# Mutating a minibinder against an ATP-binding cassette protein

The target is an ATP-binding cassette domain-containing protein from Bacteroidota, or possibly one domain of it.

Target sequence: MLILQGVTYAHPNRDILFSDINFILNKQDKVAIKGNNGSGKTTLIKMLLGQLRPTSGTLTRADVKAIYIDQDYSLISNQLNVYEQAQQFNSGALQEHEIKTRLNRFLFTKEHWDKPCENLSGGEKMRLTLCSLTIGHQAPDIIILDEPTNNLDIQNIDILTAAVNEYEGTLLVVSHDEVFLKQIHVEDMISVE

Starting binder sequence: MSYEERALKQALKLAGPERYEEIKKKVEELVKEYEKEGEISENEESFIVAFIAGMVAEAIRKQ

Predicted structure:
């Protein structure tokens, strides 16, 4: 659970970016963050991740694990190959062949394992991000999606949509894709500004 | 609900229910393919559901 009470933020020596944001994010909520470009959506996300403190007001946070997935899928390390990226998430005792089986299930065959991640399409990066999360054994309590469909074709948007609808945790999403927002059944929204 | 049932439900949401029997058959085929590669762990199920649903929806739209 996250509670924002009168949350206001201004960058040092700059005008107020947003003010008096109030909302309660409950377990399993699906909430969209709305606002114009430059209104502070990314700044609000950083606060929710614990990377910034509000200038005034209070943010109350339960002990929760949150992950941030941006439109470029920056959890993927462009200098690694596909196998190395997946192996990076292996904090458990998965054997090499188990990681390769997982990669195959996410449509990364042996021809892909040595491919540098910088050469992956947006959809491939999305699928590799999901695969990497299955290799890690700690499911997040909150997923924050920041324009996740911008670089995806329709098939990969469908895969992402179904994955979001299978996710039983708490979701925050920034998206201009109104069809996607409808398909994932967003219940509420936060207006920044 | 089994992950096969969840995959069918998601595929119907993505592609619409009009071609139910065709969608069901494609879901069953893909589940069988995934299971041939070994036991599916609990933390994989939701993503395998998503992959099956997306692939079936694409196959239906291409007809």
């Amino acid at each position: 659970m996250l509670i924002l009470q009168g949350v206001t933020y201004a960058h040092p020596n700059r005008d107020i970016l947003f003010s008096d944001i109030n909302f309660i994010l409950n377990k399993q909520d699906k909430v969209a963050i709305k606002g114009n470009n430059g209104s502070g959506k990314t700044t609000l996300i950083k606060m929710l991740l614990g990377q910034l403190r509000p200038t005034s007001g209070t943010l109350t946070r339960a002990d929760v694990k949150a992950i941030y997935i941006d439109q470029d899928y920056s959890l993927i390390s462009n200098q690694l190959n596909v196998y190395e990226q997946a192996q990076q998430f292996n904090s458990g005792a998965l054997q090499e062949h188990e990681i390769k089986t997982r990669l195959n299930r996410f449509l990364f065959t042996k021809e892909h394992w040595d491919k540098p991640c910088e050469n992956l399409s947006g959809g491939e990066k999305m699928r590799l991000t999901l695969c990497s999360l299955t290799i890690g054994h700690q499911a997040p309590d909150i997923i924050i999606l920041d324009e996740p469909t911008n670089n995806l074709d329709i098939q990969n948007i469908d895969i992402l949509t179904a994955a979001v609808n299978e996710y039983e945790g708490t979701l925050l999403v920034v998206s201009h894709d109104e069809v996607f927002l409808k398909q994932i059944h967003v219940e509420d929204m936060i207006s920044v500004e | 609900m089994s992950y096969e049932e969840r995959a069918l439900k998601q595929a119907l949401k993505l592609a619409g229910p009009e071609r139910y029997e065709e969608i069901k058959k494609k879901v069953e085929e893909l589940v069988k393919e995934y299971e041939k590669e070994g036991e599916i762990s609990e933390n994989e199920e939701s993503f395998i559901v998503a992959f099956i649903a997306g692939m079936v929806a694409e196959a239906i739209r291409k007809q």

Every structure and every change in binding described here is a computer prediction, with nothing measured at the bench.

## Step 1: F51M

Q: Does F51M weaken the starting binder's predicted binding?

A: Yes, by a large margin. F51, in the binder's third helix, rests against the target's F106, L107, R127 and I159, a mostly hydrophobic patch that suits an aromatic ring. Methionine is also hydrophobic, but slimmer and more flexible, and the variant cannot be placed reliably on the target. The ring may help seat this particular sequence. The starting binder remains the working design.

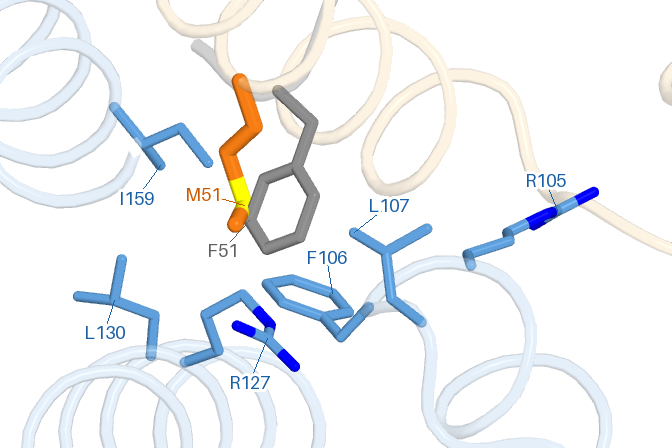
F51M, laid onto the earlier pose near the target's F106, L107, R127 and I159, with the old side chain gray, the new one orange and target residues blue. Dashes in these pictures mark polar contacts in a single prediction; only those that persist from model to model count as bonds in the text.

## Step 2: E44D

Q: Would E44D disrupt binding to the target?

A: Yes, predicted binding is severely disrupted. The binder's E44, in the third helix, lies against the target's R102 and R105 and forms salt bridges with both. Aspartate keeps the negative charge but is one methylene shorter, and no convincing complex emerges. Reach probably matters here as well as charge. E44 stays.

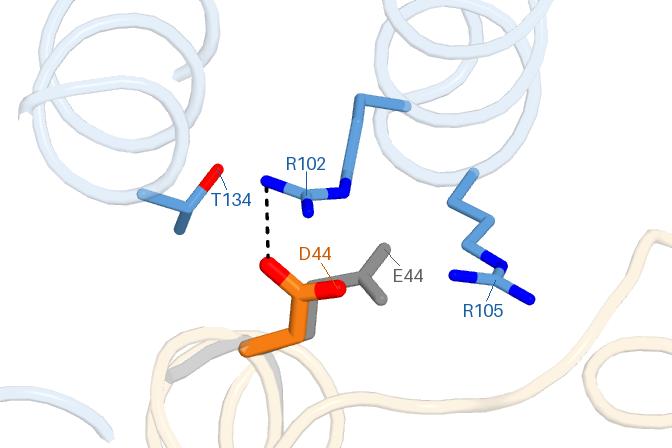
E44D beside the target's R102, R105 and T134.

## Step 3: S41A

Q: How does the S41A variant bind compared with the working design?

A: It is predicted to bind more tightly. The binder's S41, in the loop before the third helix, hydrogen-bonds to the target's R102. Alanine lacks the hydroxyl and only grazes that arginine, and the hydrogen bond from the binder's Q10 to the target's E166 also disappears. These losses do not explain the gain, though alanine may suit the loop's shape. S41A joins the working design.

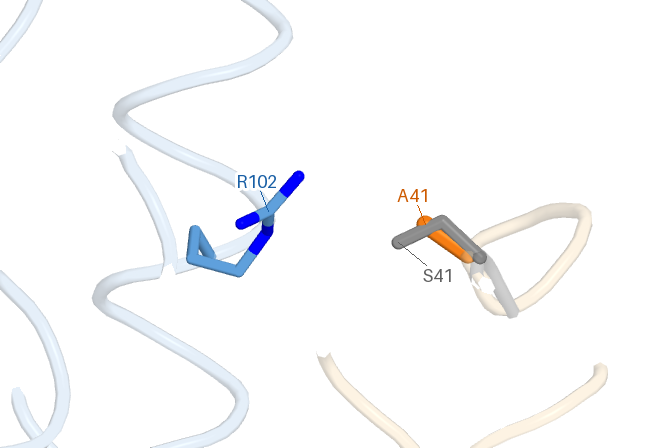
S41A next to the target's R102.

## Step 4: E39P

Q: True or false: E39P makes the binder weaker.

A: False; its predicted binding barely shifts. The binder's E39, in the same loop, just brushes the target's R105. With proline, the backbone at this position hydrogen-bonds to R105, while the binder's R6 stops packing against the target's E166. The glutamate's charge seems dispensable, but replacing it brings no clear benefit, so the working design keeps E39.

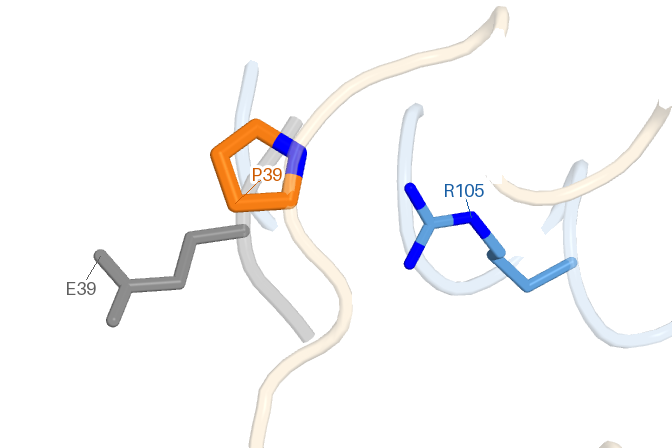
E39P next to the target's R105.

## Step 5: E37Q, E58Y and R61F

Q: Do E37Q, E58Y and R61F together leave binding unchanged?

A: No, predicted binding drops sharply. E37, in the binder's second helix, has a salt bridge to the target's R105, whereas neutral glutamine only skims T101 and R105. In the third helix, Y58 leans on the target's Q155 as E58 does. R61 lies against the target's I154 and pairs with D158, but F61 finds no lasting partner.

Elsewhere, the binder's F47 gains the target's L133, while its R6, Q10 and A50 lose packing against E166, A162 and I159, respectively. The broken charge pairs are a plausible cause, although no single mutation can be blamed. None is kept.

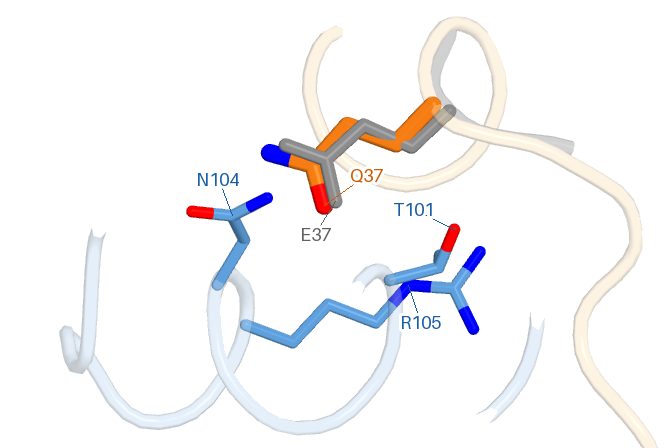
E37Q near the target's T101, N104 and R105.

## Step 6: E58A

Q: Does E58A weaken binding?

A: Yes, it is predicted to. Alanine still touches the target's Q155, as the binder's glutamate does. Farther away, the binder's F51 gains contact with the target's R105, and its R6 loses packing against E166. The local contacts say little about the decline; the longer, charged side chain may cover Q155 better or help stabilize its own helix. E58 stays.

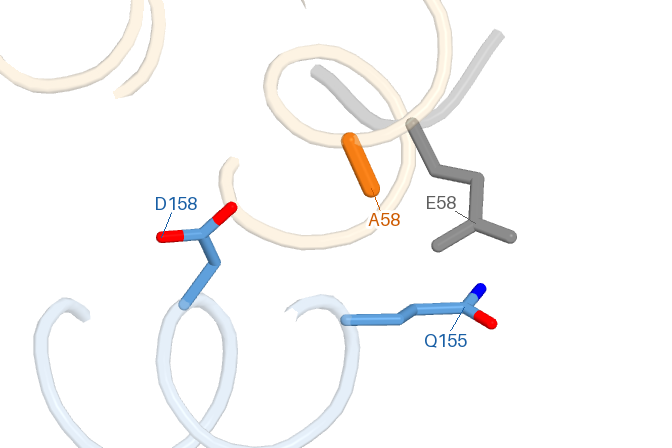
E58A near the target's Q155 and D158.

## Step 7: N43D, S46E and A50L

Q: Would N43D, S46E and A50L together disrupt binding?

A: Yes, the predicted loss is large. All three sit in the binder's third helix. N43 hydrogen-bonds to the backbone of the target's T134, S46 lies against E166, and A50 nestles among I159, A162 and A163. The variant has no dependable binding arrangement. Aspartate cannot donate a hydrogen bond as asparagine can, glutamate could repel E166, and leucine could be too big. This step cannot separate those possibilities, and the set is dropped.

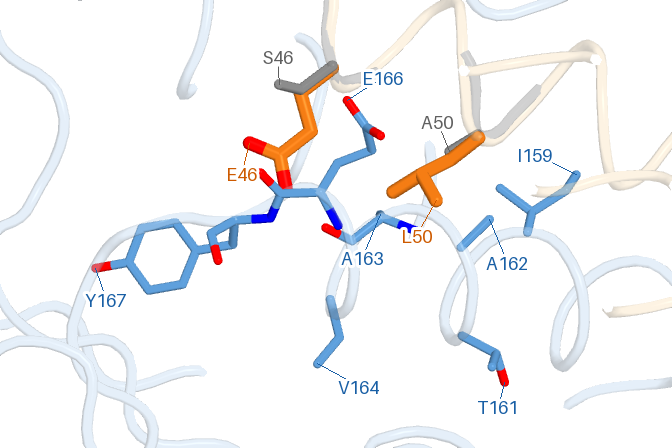
A50L and S46E, laid onto the earlier pose near the target's I159, A162, A163 and E166.

## Step 8: A50L

Q: How does A50L alone compare with the working design?

A: It is predicted to bind far more weakly. Again the binder finds no convincing position, so this mutation is enough for a loss like that in step 7. The methyl group of the binder's A50 meets the target's I159, A162 and A163, and such small side chains let helices approach closely. Leucine probably props them apart. A50 stays.

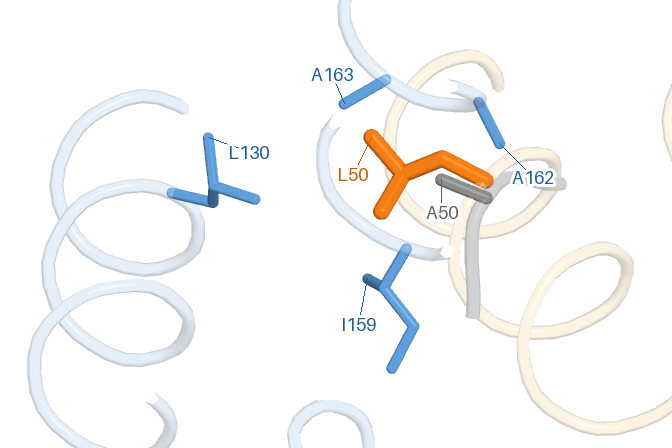
A50L among the target's L130, I159, A162 and A163.

## Step 9: K25E, S46P and F51M

Q: True or false: K25E, S46P and F51M together make the binder weaker.

A: False, it becomes a stronger binder in the prediction. Position 25, in the binder's second helix, has no consistent target contact with either charge. P46 rests on the target's E166 as serine does, and lies near the start of the third helix, where proline is more easily tolerated. M51 contacts the target's F106, R127 and I159, as F51 does in the working design, and also reaches L107. The binder's I48 now packs against the target's R105.

F51M alone is very damaging in step 1, so its effect appears to depend on the surrounding sequence, which here also includes S41A. No one mutation can take the credit, and all three enter the working design.

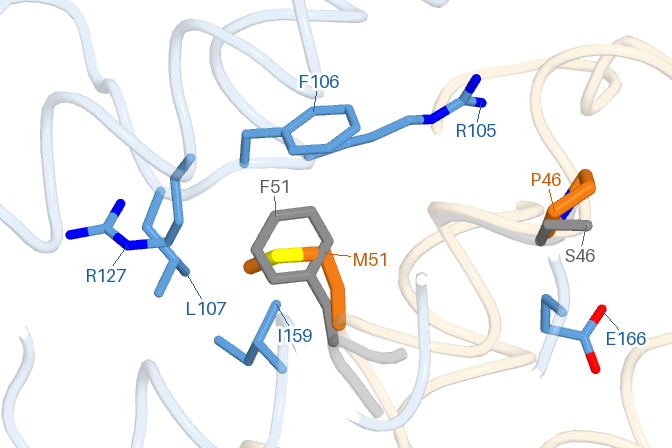
F51M and S46P with the target's R105, F106, L107, R127, I159 and E166.

## Step 10: Q10Y, E39T and A41T

Q: Do Q10Y, E39T and A41T together leave binding unchanged?

A: No, predicted binding goes down. Q10, in the binder's first helix, touches the target's A162. Tyrosine extends that contact to N165 and E166 and hydrogen-bonds to E166. The loop threonines at 39 and 41 only brush the target's R105 and R102, like the residues they replace, and the binder's F47 gains contact with the target's A163. The added contacts leave the decline unexplained, though the branched threonines might strain the loop. The working design is unchanged.

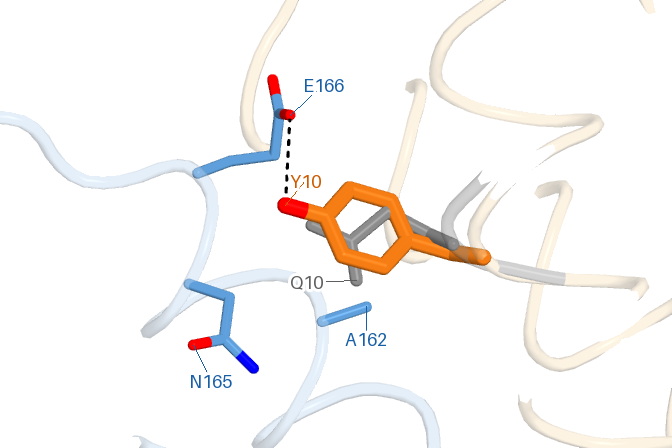
Q10Y beside the target's A162, N165 and E166.

## Step 11: L14P, A41V and V49I

Q: Do L14P, A41V and V49I together weaken binding?

A: Yes, greatly, according to the prediction. The binder's L14, in the first helix, lies against the target's D158; A41 grazes R102; and V49, in the third helix, rests on E166. The mutated binder cannot be positioned with confidence. Proline could distort the first helix, and the larger residues at 41 and 49 could crowd their neighbours, but their effects cannot be told apart. All three are discarded.

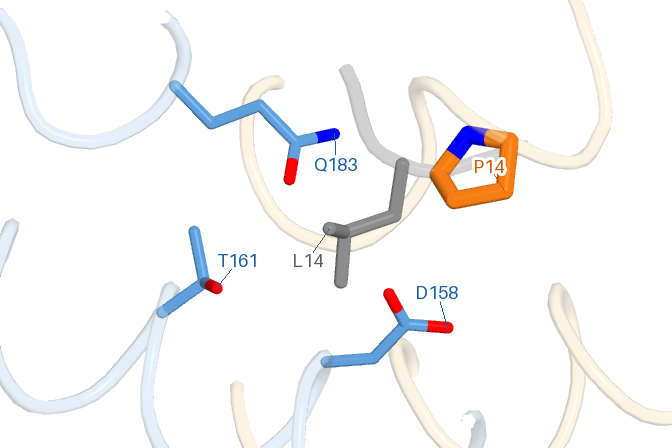
L14P, laid onto the earlier pose near the target's D158, T161 and Q183.

## Step 12: L14I, Y34I and R61K

Q: Would L14I, Y34I and R61K together disrupt binding?

A: Yes, predicted binding falls. The binder's I14 preserves the contact with the target's D158, and K61 preserves the salt bridge to it. At position 34, in the second helix, isoleucine retains the packing and its own backbone hydrogen bond to the target's R105, but loses the bond from the tyrosine side chain to R105's backbone. That missing hydroxyl is a reasonable suspect, though it is not tested alone. The set is not adopted.

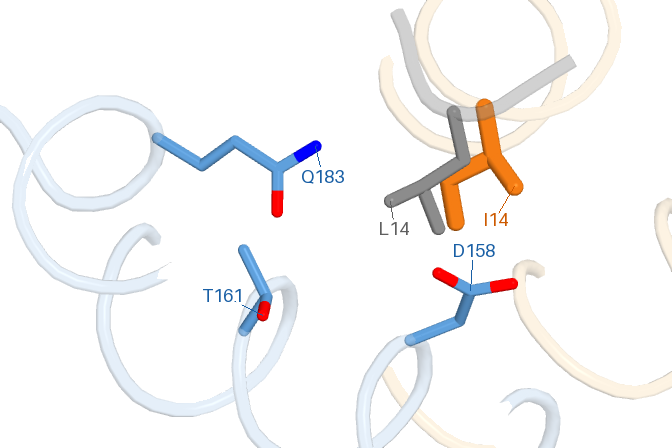
L14I near the target's D158, T161 and Q183.

## Step 13: Q10I

Q: How does the Q10I variant bind compared with the working design?

A: It is expected to bind more weakly. Isoleucine keeps the contact that the binder's Q10 makes with the target's A162 and adds one with E166. A nonpolar group beside a carboxylate may be a poor exchange for glutamine's amide. As in step 10, wider contact at this position comes without better predicted binding. Q10 stays.

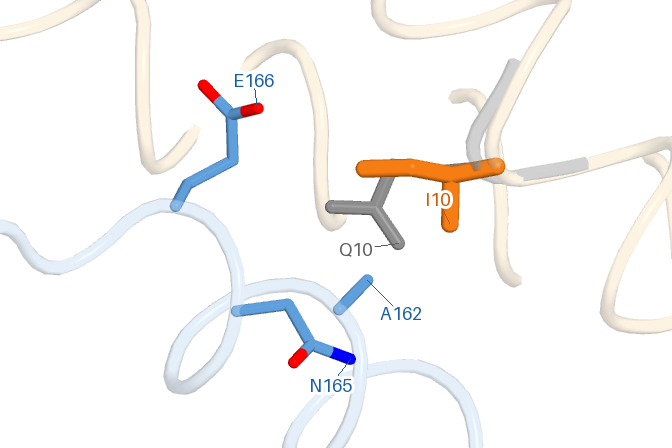
Q10I beside the target's A162, N165 and E166.

## Step 14: E39P

Q: True or false: E39P makes the present working design a weaker binder.

A: False, it is predicted to become stronger. Glutamate and proline both make only glancing contact with the target's R105, so the contacts do not account for the gain. Proline may stiffen the binder's loop in a useful shape. The same mutation is neutral in step 4, before K25E, S46P and F51M, which suggests that any benefit depends on context. E39P is carried forward.

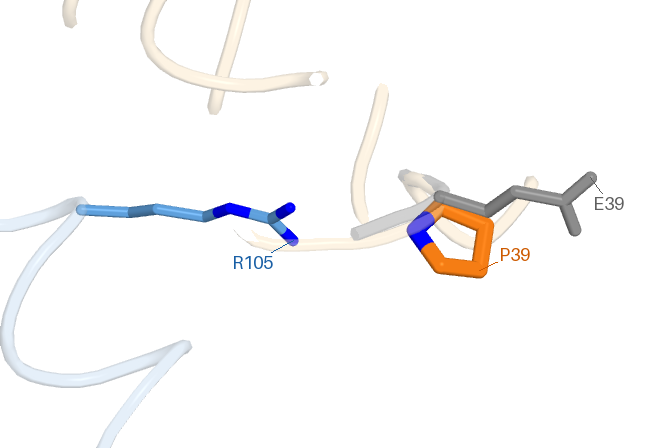
E39P next to the target's R105.

## Step 15: A50L

Q: Does A50L leave binding unchanged in this updated sequence?

A: No, predicted binding falls steeply. The binder's A50 still fits against the target's I159, A162 and A163, and leucine once more yields no reliable complex. The mutations adopted since step 8 apparently make no extra room here. Alanine is retained.

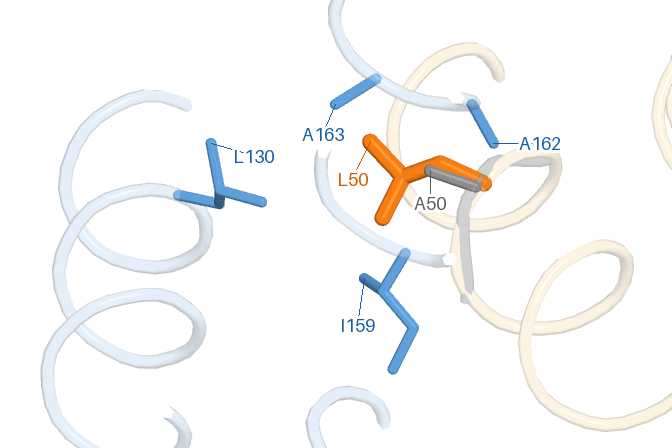
A50L among the target's L130, I159, A162 and A163.

## Step 16: G54W

Q: Does G54W weaken binding?

A: Yes, the prediction says it does. G54, in the binder's third helix, lies lightly against the target's Q155, D158 and I159. Tryptophan packs against L107, Q155 and I159 and hydrogen-bonds to Q155's backbone. The binder's Q10 and N43 gain hydrogen bonds to the target's E166 and G136 backbone, respectively, and its F47 reaches A163.

However, the binder's E37 loses its salt bridge to the target's R105, A50 parts from I159, and E58 from Q155. The bulky ring seems to shift the binder at the expense of its existing fit. G54 stays.

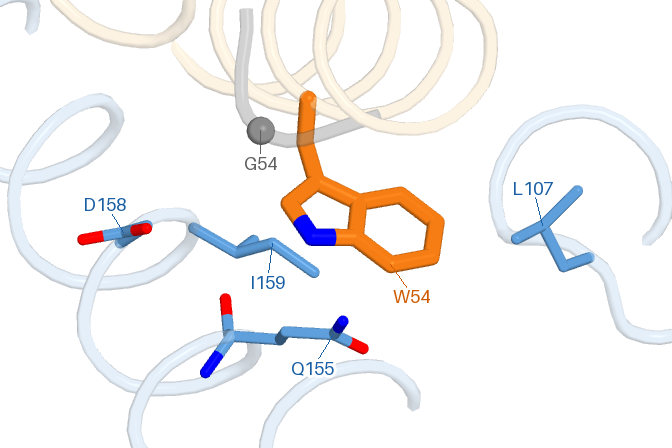
G54W near the target's L107, Q155, D158 and I159.

## What this target wants from a binder

The best design is the one from step 14, carrying K25E, E39P, S41A, S46P and F51M. It is predicted to bind far better than the start, with a confidently modelled interface.

Final binder sequence: MSYEERALKQALKLAGPERYEEIKEKVEELVKEYEKEGPIAENEEPFIVAMIAGMVAEAIRKQ

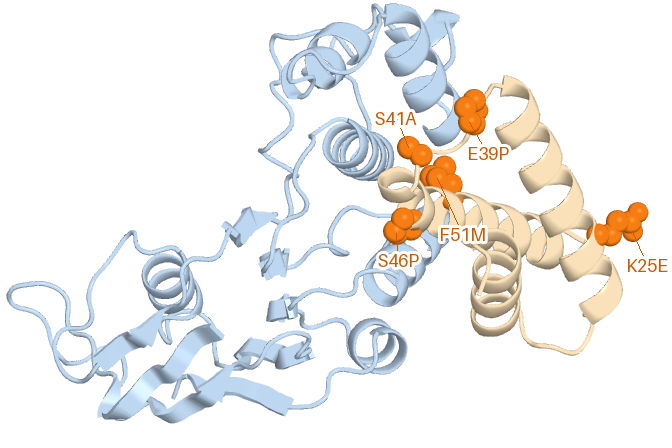
The whole final complex, with the target pale blue, the binder pale orange and side chains that differ from the start as orange spheres.

The predictions favor a third helix that combines large hydrophobic side chains with very small ones. The binder's F47 meets the target's F106, L130 and T134, M51 meets F106, L107, R127 and I159, and M55 covers L107. Methionine at 51 is favored only with the accompanying mutations. Alanine at 50 and glycine at 54 appear to allow a close approach to the target helix bearing I159.

Around this core, the predictions favor polar partners of matching charge and length. The binder's E44 pairs with the target's R102 and R105, and its E37, Y34 and G38 backbone also engage R105. On the other flank, the binder's R6 pairs with the target's E166 and R61 with D158, while Q10 and E58 fare better than the replacements tried. In the binder's loop, alanine at 41 and, in the later sequence, proline at 39 are favored despite hardly touching the target.

The predictions argue against bulk at 50 or 54, shorter side chains at 44 or 58, and isoleucine at 10, and less directly against giving up the salt bridges or the hydroxyl of Y34. Extra contacts are worth little here if they disturb the fit already in place.